# Substitutions in a minibinder against a bacterial DNA-binding protein

The binder covered a largely helical surface of its target, a bacterial DNA-binding protein, where nonpolar side chains lay among charged and polar ones. All structures and binding effects described here were computed, and none was measured.

Target sequence: MHLIDANVLITAKNQYYPIDRIPEFWSWLAHMGTVGAVKMPLEILEEITGGTDDLAEWLSDDDTYDALFLNEEVDAVHVQAVINQYAPDLNDAELIKVGRDPFLIAYALADPVHRCLVTVEASKPTCQRANRRIPDVCNDVGVQWCNSFQMLATLNFSTNWRASLGA

Starting minibinder, 83 residues: MSMLEYTQQLYRGQNPVDFYKVLIIINKLNELLKAKGMEVELKDGSIAFYKDGELISKGEVDPSTLKKLYEDLKEAYEKLKKQ

The predicted pose of the binder on its target:
Amino acid sequence: MHLIDANVLITAKNQYYPIDRIPEFWSWLAHMGTVGAVKMPLEILEEITGGTDDLAEWLSDDDTYDALFLNEEVDAVHVQAVINQYAPDLNDAELIKVGRDPFLIAYALADPVHRCLVTVEASKPTCQRANRRIPDVCNDVGVQWCNSFQMLATLNFSTNWRASLGA
Amino acid sequence: MSMLEYTQQLYRGQNPVDFYKVLIIINKLNELLKAKGMEVELKDGSIAFYKDGELISKGEVDPSTLKKLYEDLKEAYEKLKKQ
């Protein structure tokens, strides 16, 4: 199961797969959600569905939302473990900067053998405190991670994916 | 209230700073409580207190009172730290 960050979808829409030009990617992603291969937790979904753009409209569609929704409550013990990897004493400004990343990582930590976190961030081990990158925090807590292109390769995306159904 | 609805209330379109602050102070408190065989845990919208692995007390955490909870836990931490 791949757990995707909001920036994975935002980057996909803005840079690679505009919804109106490459709808095959978006319908494929919803299908991957339906079969359980790709999921988004509530805390991450809300970052997108609160908007007014075409991505927010796509994800707010009831069938799309239900396909991608990870119907699971976050474990506060895992959130706490993840926050501790940033620093033991983060201040309010640092906590704002960290955002919802600790929740995404905590959902992956709940089942680290079967879950892989998908991120657009690159590893940079020299970053400290709230500046730490998702890959580096994942490595510290034992969470698998990959970029969006690695996810697409693993899940065998093509614009012809519908022709492969039933094979 | 379902636990997913509880989590939604924690955010309400905002950064979860108060929730993180509660988790941070709980971690600091537990560093001191460990020597006494005690532990505090926030799980499933409830705060639970343990002694020697036995549940002593448990209470629901209202998302609207997280700032108050933080201040109470911080006060307990500072008192225990001075011992």

Each round was compared with its parent, the best design up to that point.

## The second helix and its neighbours

Round 1 tested M3Y/Y20V/N27H. Binder M3 had touched target E73, and N27 had hydrogen-bonded to target N84. Binder Y20 had nestled among target V79, I83, L95, P102 and F103, hydrogen-bonding to the G99 backbone. The variant ranked far worse, with no reliable binding pose. Valine probably could not fill the tyrosine's site, although its effect was not isolated.

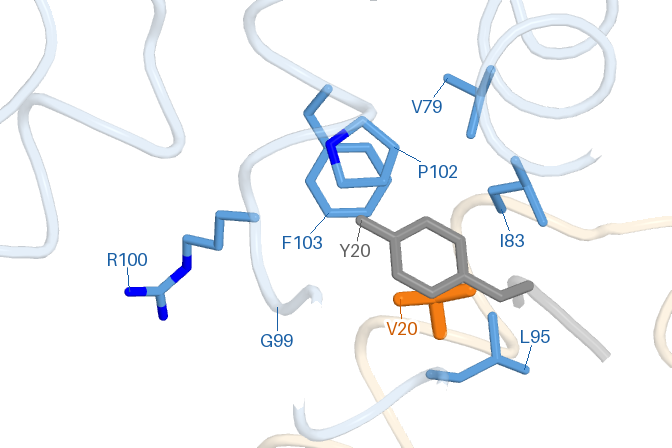
Binder Y20V, old side chain in gray and new in orange, with target residues including I83, L95 and F103 in blue. Each close-up shows one of several predicted models, with close polar atoms joined by dashes; the text follows the consensus of the predictions, so the two can differ.

Round 2 combined Y11M/K21E. Binder Y11, in the first helix, had rested on target E43 and F103, while K21, in the second, had touched target L95 and formed a salt bridge with D92. Predicted affinity fell sharply, and the binder could not be placed with confidence. Repulsion between the new glutamate and target D92 was a plausible cause.

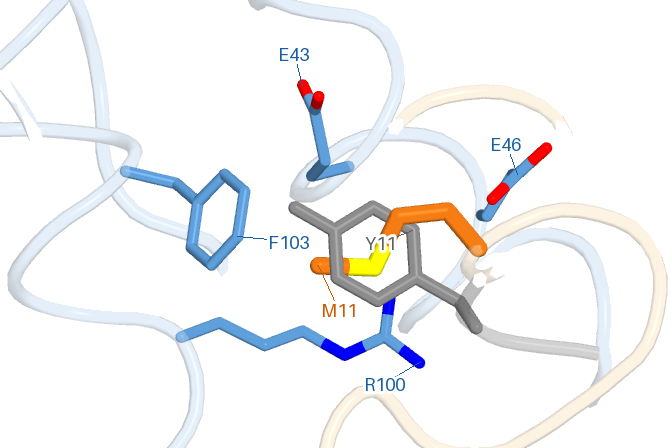
Binder Y11M beside target E43, E46, R100 and F103.

In round 3, Y11H/L23W changed the same tyrosine along with binder L23, which had packed against target V79 and Q80 and made a backbone hydrogen bond to Q80. The design ranked far worse and gave no dependable complex. Tryptophan may have fitted the leucine's site poorly, or histidine may have covered target F103 less well.

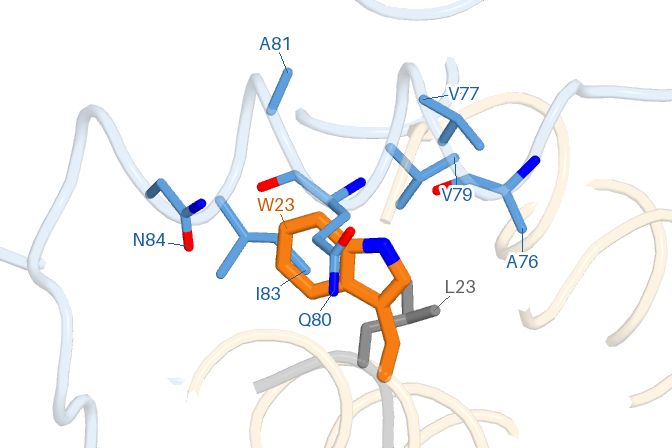
Binder L23W laid onto the parent's pose, near target V79, Q80 and I83.

Round 4 introduced L23S/K28A/K43H. Besides that leucine, it replaced binder K28, which had grazed target P88 and D89, and K43, a strand residue without lasting contact. Predicted affinity dropped steeply, leaving the pose uncertain. Serine probably gave up nonpolar packing against target V79.

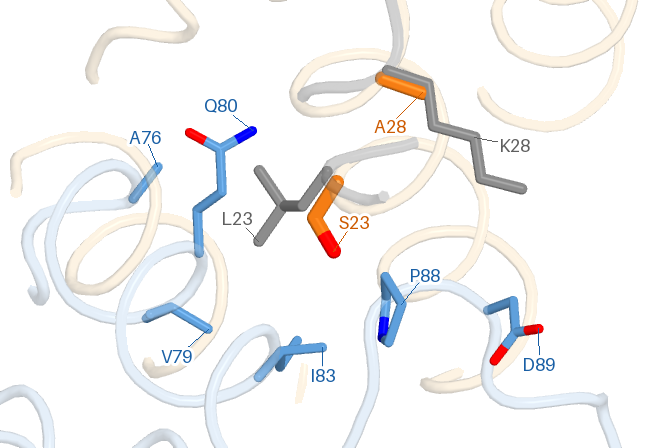
Binder L23S/K28A laid onto the parent's pose, near target V79, Q80, P88 and D89.

## The loops and the adjoining helix face

Round 5 tested G13R/N15D/E60K. Binder loop residue G13 had brushed target R100, N15 had packed on target I96 and hydrogen-bonded to its backbone, and strand residue E60 had lacked a steady partner. The ranking was essentially unchanged, and the parent was kept. None of the new residues held a contact, suggesting that the interactions of N15 were dispensable.

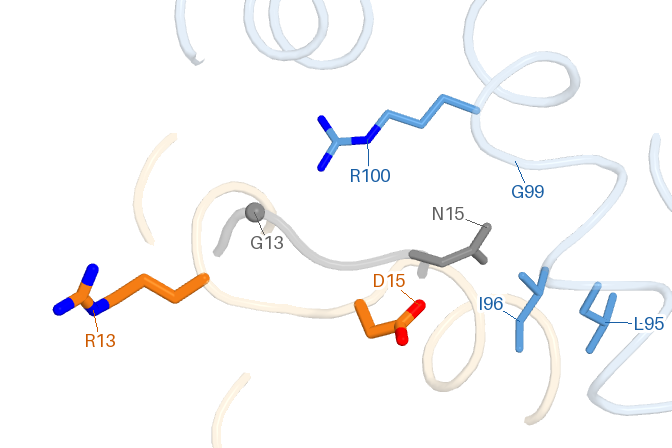
Binder N15D/G13R with target L95, I96, G99 and R100.

Round 6 applied N15Y/V17I/L23N/D44L. Binder V17 had lain against target L95 and I96, N15 and L23 had made the contacts above, and loop residue D44 had made no steady ones. The variant ranked far below the parent, with no trustworthy pose. A polar asparagine facing target V79 was one possible cause among several.

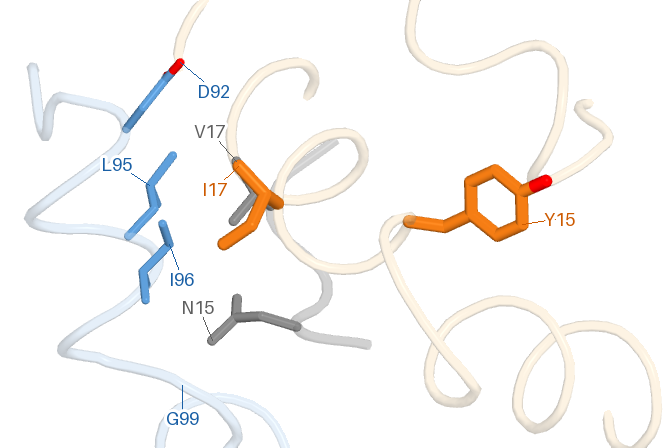
Binder V17I/N15Y with target D92, L95 and I96.

In round 7, V17F/K21R/L23T altered three second-helix residues that together had touched target V79, Q80, D92, L95 and I96. A large fall in predicted affinity followed, and the pose was unresolved. Arginine preserved the positive charge, so altered side-chain shape or lost leucine packing seemed likelier explanations than charge.

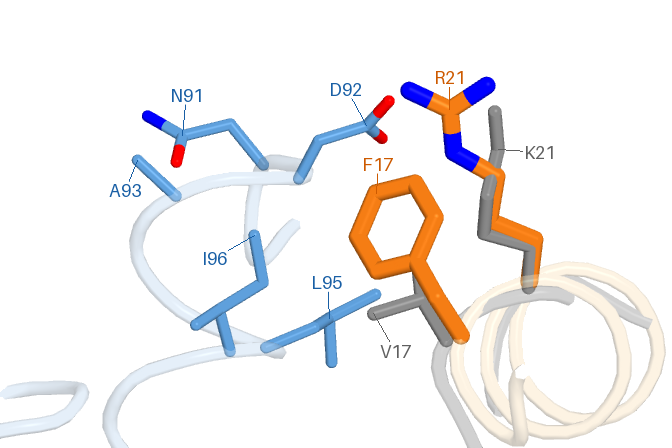
Binder V17F/K21R laid onto the parent's pose, near target D92, L95 and I96.

Round 8 tested Q14A/N15D/D44N/D52N. Binder Q14 had formed a backbone hydrogen bond to target R100 and N15 had engaged target I96, while loop residues D44 and D52 had no stable contacts. The design ranked worse. Its pose shifted, positions 14 and 15 disengaged, and binder L23 stopped packing on target Q80. A new backbone hydrogen bond from binder N44 to target E73 and packing of binder P16 on target R100 apparently did not compensate.

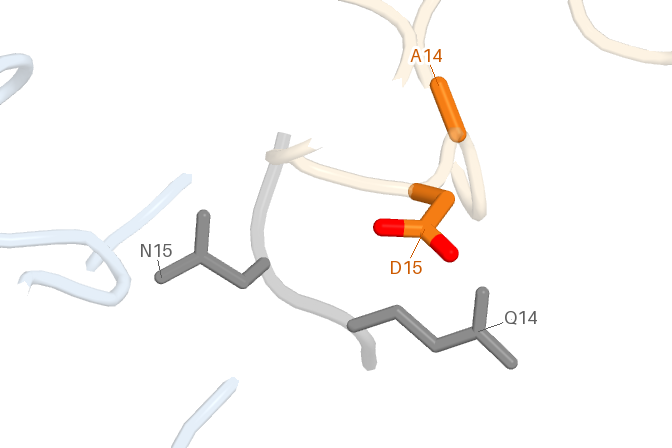
Binder N15D/Q14A, with the parent laid onto the variant's pose.

Round 9 brought L23Q/I26L/E41V. Binder L23 had sat against target V79 and Q80, whereas I26 and strand residue E41 had only skimmed target Q80 and V77, respectively. Predicted affinity fell greatly, and no credible complex emerged. The leucine, as the most engaged of the three, was the likeliest loss.

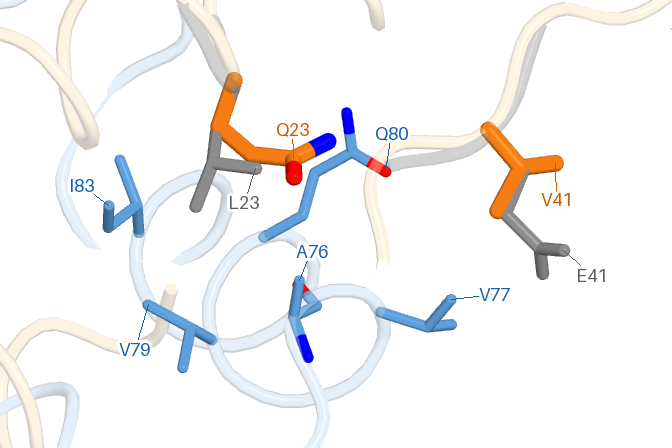
Binder L23Q/E41V laid onto the parent's pose, near target V77, V79 and Q80.

Round 10 paired N15D/D44N, replacing the binder asparagine on target I96 and the unengaged loop aspartate. The variant ranked about level with the parent and was not adopted. Binder D15 and N44 only grazed target I96 and E73, respectively. Both substitutions had appeared in round 8, implicating Q14A or D52N in that decline.

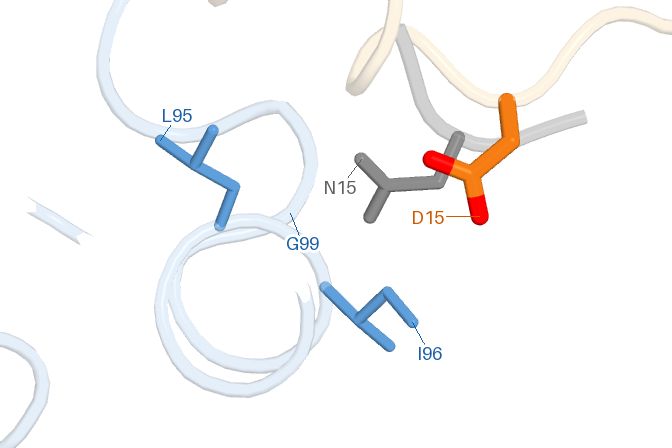
Binder N15D beside target L95, I96 and G99.

Round 11 tested Y11F/K21L/L23F, at binder positions that had contacted target E43 and F103, D92 and L95, and V79 and Q80, respectively. It ranked far worse, without a reliable pose. Leucine could not form the salt bridge, and a rigid ring may have suited position 23 poorly.

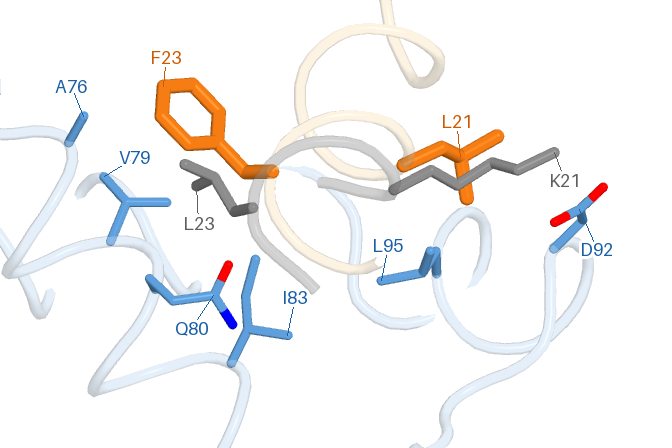
Binder L23F/K21L with target V79, Q80, D92 and L95.

## The first helix and the surface around target F103

Round 12 made L10I/P16Y/D44N, still on the starting design. Binder P16, near the start of the second helix, had packed on target F103, while L10 and D44 had no persistent contacts. Predicted affinity rose, and this variant became the parent. Binder Y16 spread across target G99, R100 and F103, whereas I10 and N44 merely brushed target F103 and E73, respectively. The broad aromatic ring was the likeliest contributor, though it was never tested alone.

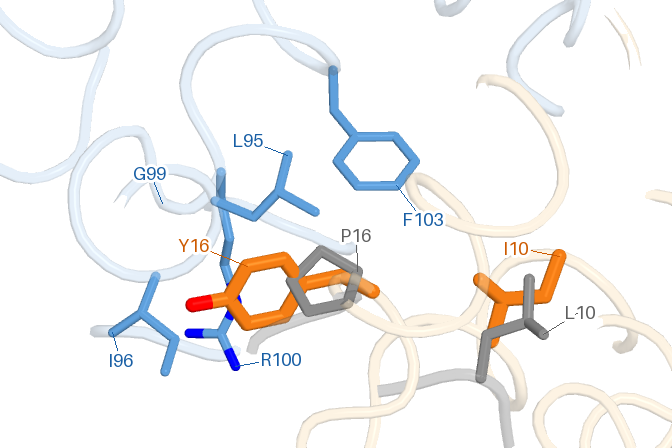
Binder P16Y/L10I with target G99, R100 and F103.

Round 13 introduced M3S/Y6W/Y11M/T65S. Binder M3 had touched target E73, and Y6 and loop residue T65 had no steady partners. In this parent, Y11 had packed on target E43, R100 and F103, hydrogen-bonding to R100 and the E43 backbone. The variant ranked better and was carried forward. Binder S3 hydrogen-bonded to target E73, and M11 kept the tyrosine's packing partners, with a backbone hydrogen bond to target R100. Binder T7 gained packing on target L42, and Q8 a hydrogen bond to target E46. Together, the substitutions may have seated the first helix better.

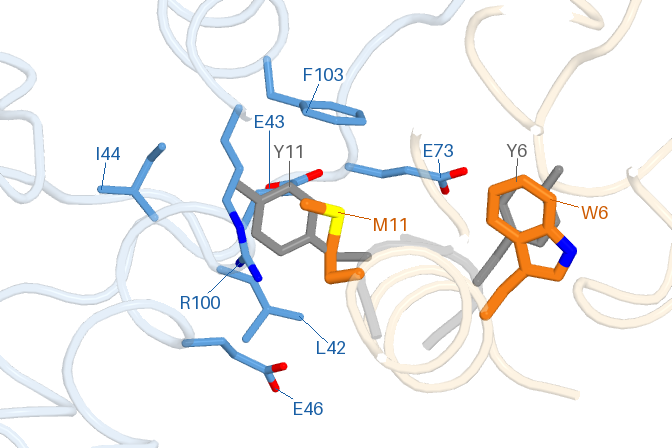
Binder Y11M/Y6W with target L42, E43, E46, R100 and F103.

In round 14, W6K/Q14N replaced binder W6, which had no lasting contact, and Q14, which by then only skimmed target I96. Predicted affinity increased, giving a new parent. Contacts at both positions stayed much the same and did not explain the gain. Elsewhere, binder L42 met target A76, and binder K21 lost its packing on target L95.

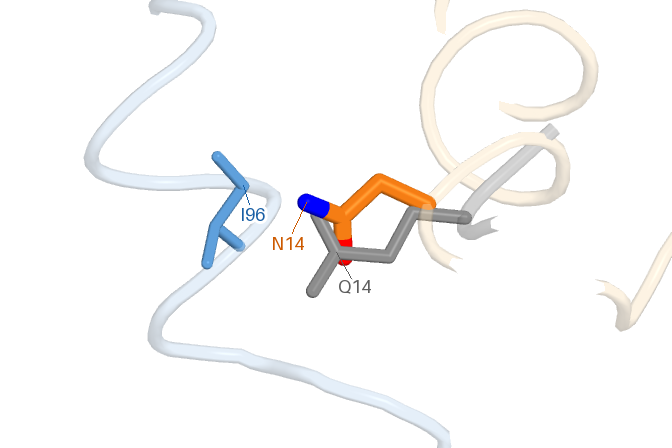
Binder Q14N beside target I96.

Round 15 restored two starting tyrosines through K6Y/M11Y. Binder K6 had been unengaged, and M11 had lain against target E43, R100 and F103. The design ranked worse, so the parent stood. Binder Y11 kept the backbone hydrogen bond to target R100 but not the packing on it. Binder T7 lost target L42 and E43, and binder L42 lost target A76, although binder S3, Q8 and Y16 gained packing. Flexible methionine may have accommodated the first helix better, but position 6 changed too.

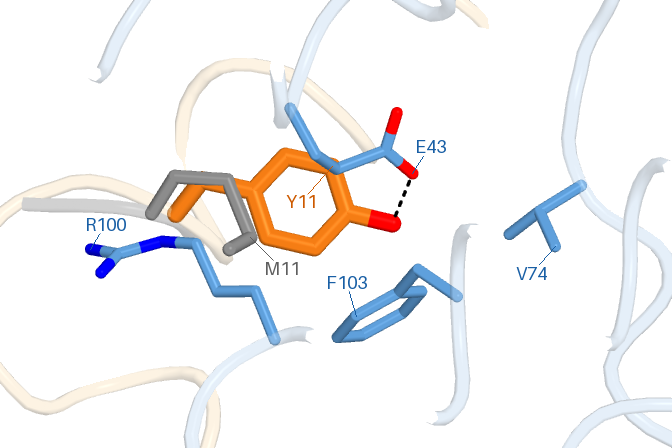
Binder M11Y with target E43, R100 and F103.

## The whole interface

The best design came from round 14 and ranked far better than the start, with a confidently predicted interface. It carried M3S/Y6K/L10I/Y11M/Q14N/P16Y/D44N/T65S.

Final sequence: MSSLEKTQQIMRGNNYVDFYKVLIIINKLNELLKAKGMEVELKNGSIAFYKDGELISKGEVDPSSLKKLYEDLKEAYEKLKKQ

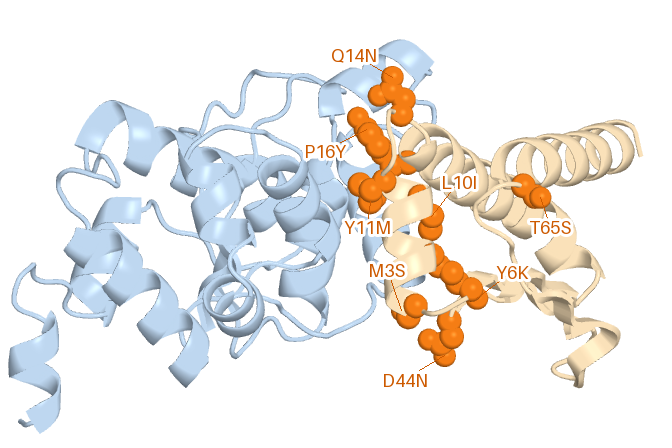
The final complex, with the target pale blue, the binder pale orange and side chains that differ from the start as orange spheres.

The predictions favored a largely nonpolar second helix centered on binder Y20, whose ring packed broadly while the residue hydrogen-bonded to the target G99 backbone. Aliphatic binder V17, L23 and I24 covered target V79, I83, L95 and I96, aromatic Y16 and F19 met target F103, and positively charged K21 paired with target D92. On the first helix, the preferred combination had flexible methionine at position 11 and hydrogen-bond donors at positions 3 and 8, facing target E73 and E46. Binder position 15 tolerated aspartate.

The predictions argued against shrinking binder Y20 or replacing K21 or L23, whether with larger, more polar or differently charged side chains. Every design that did so ranked far worse, although each also carried other substitutions.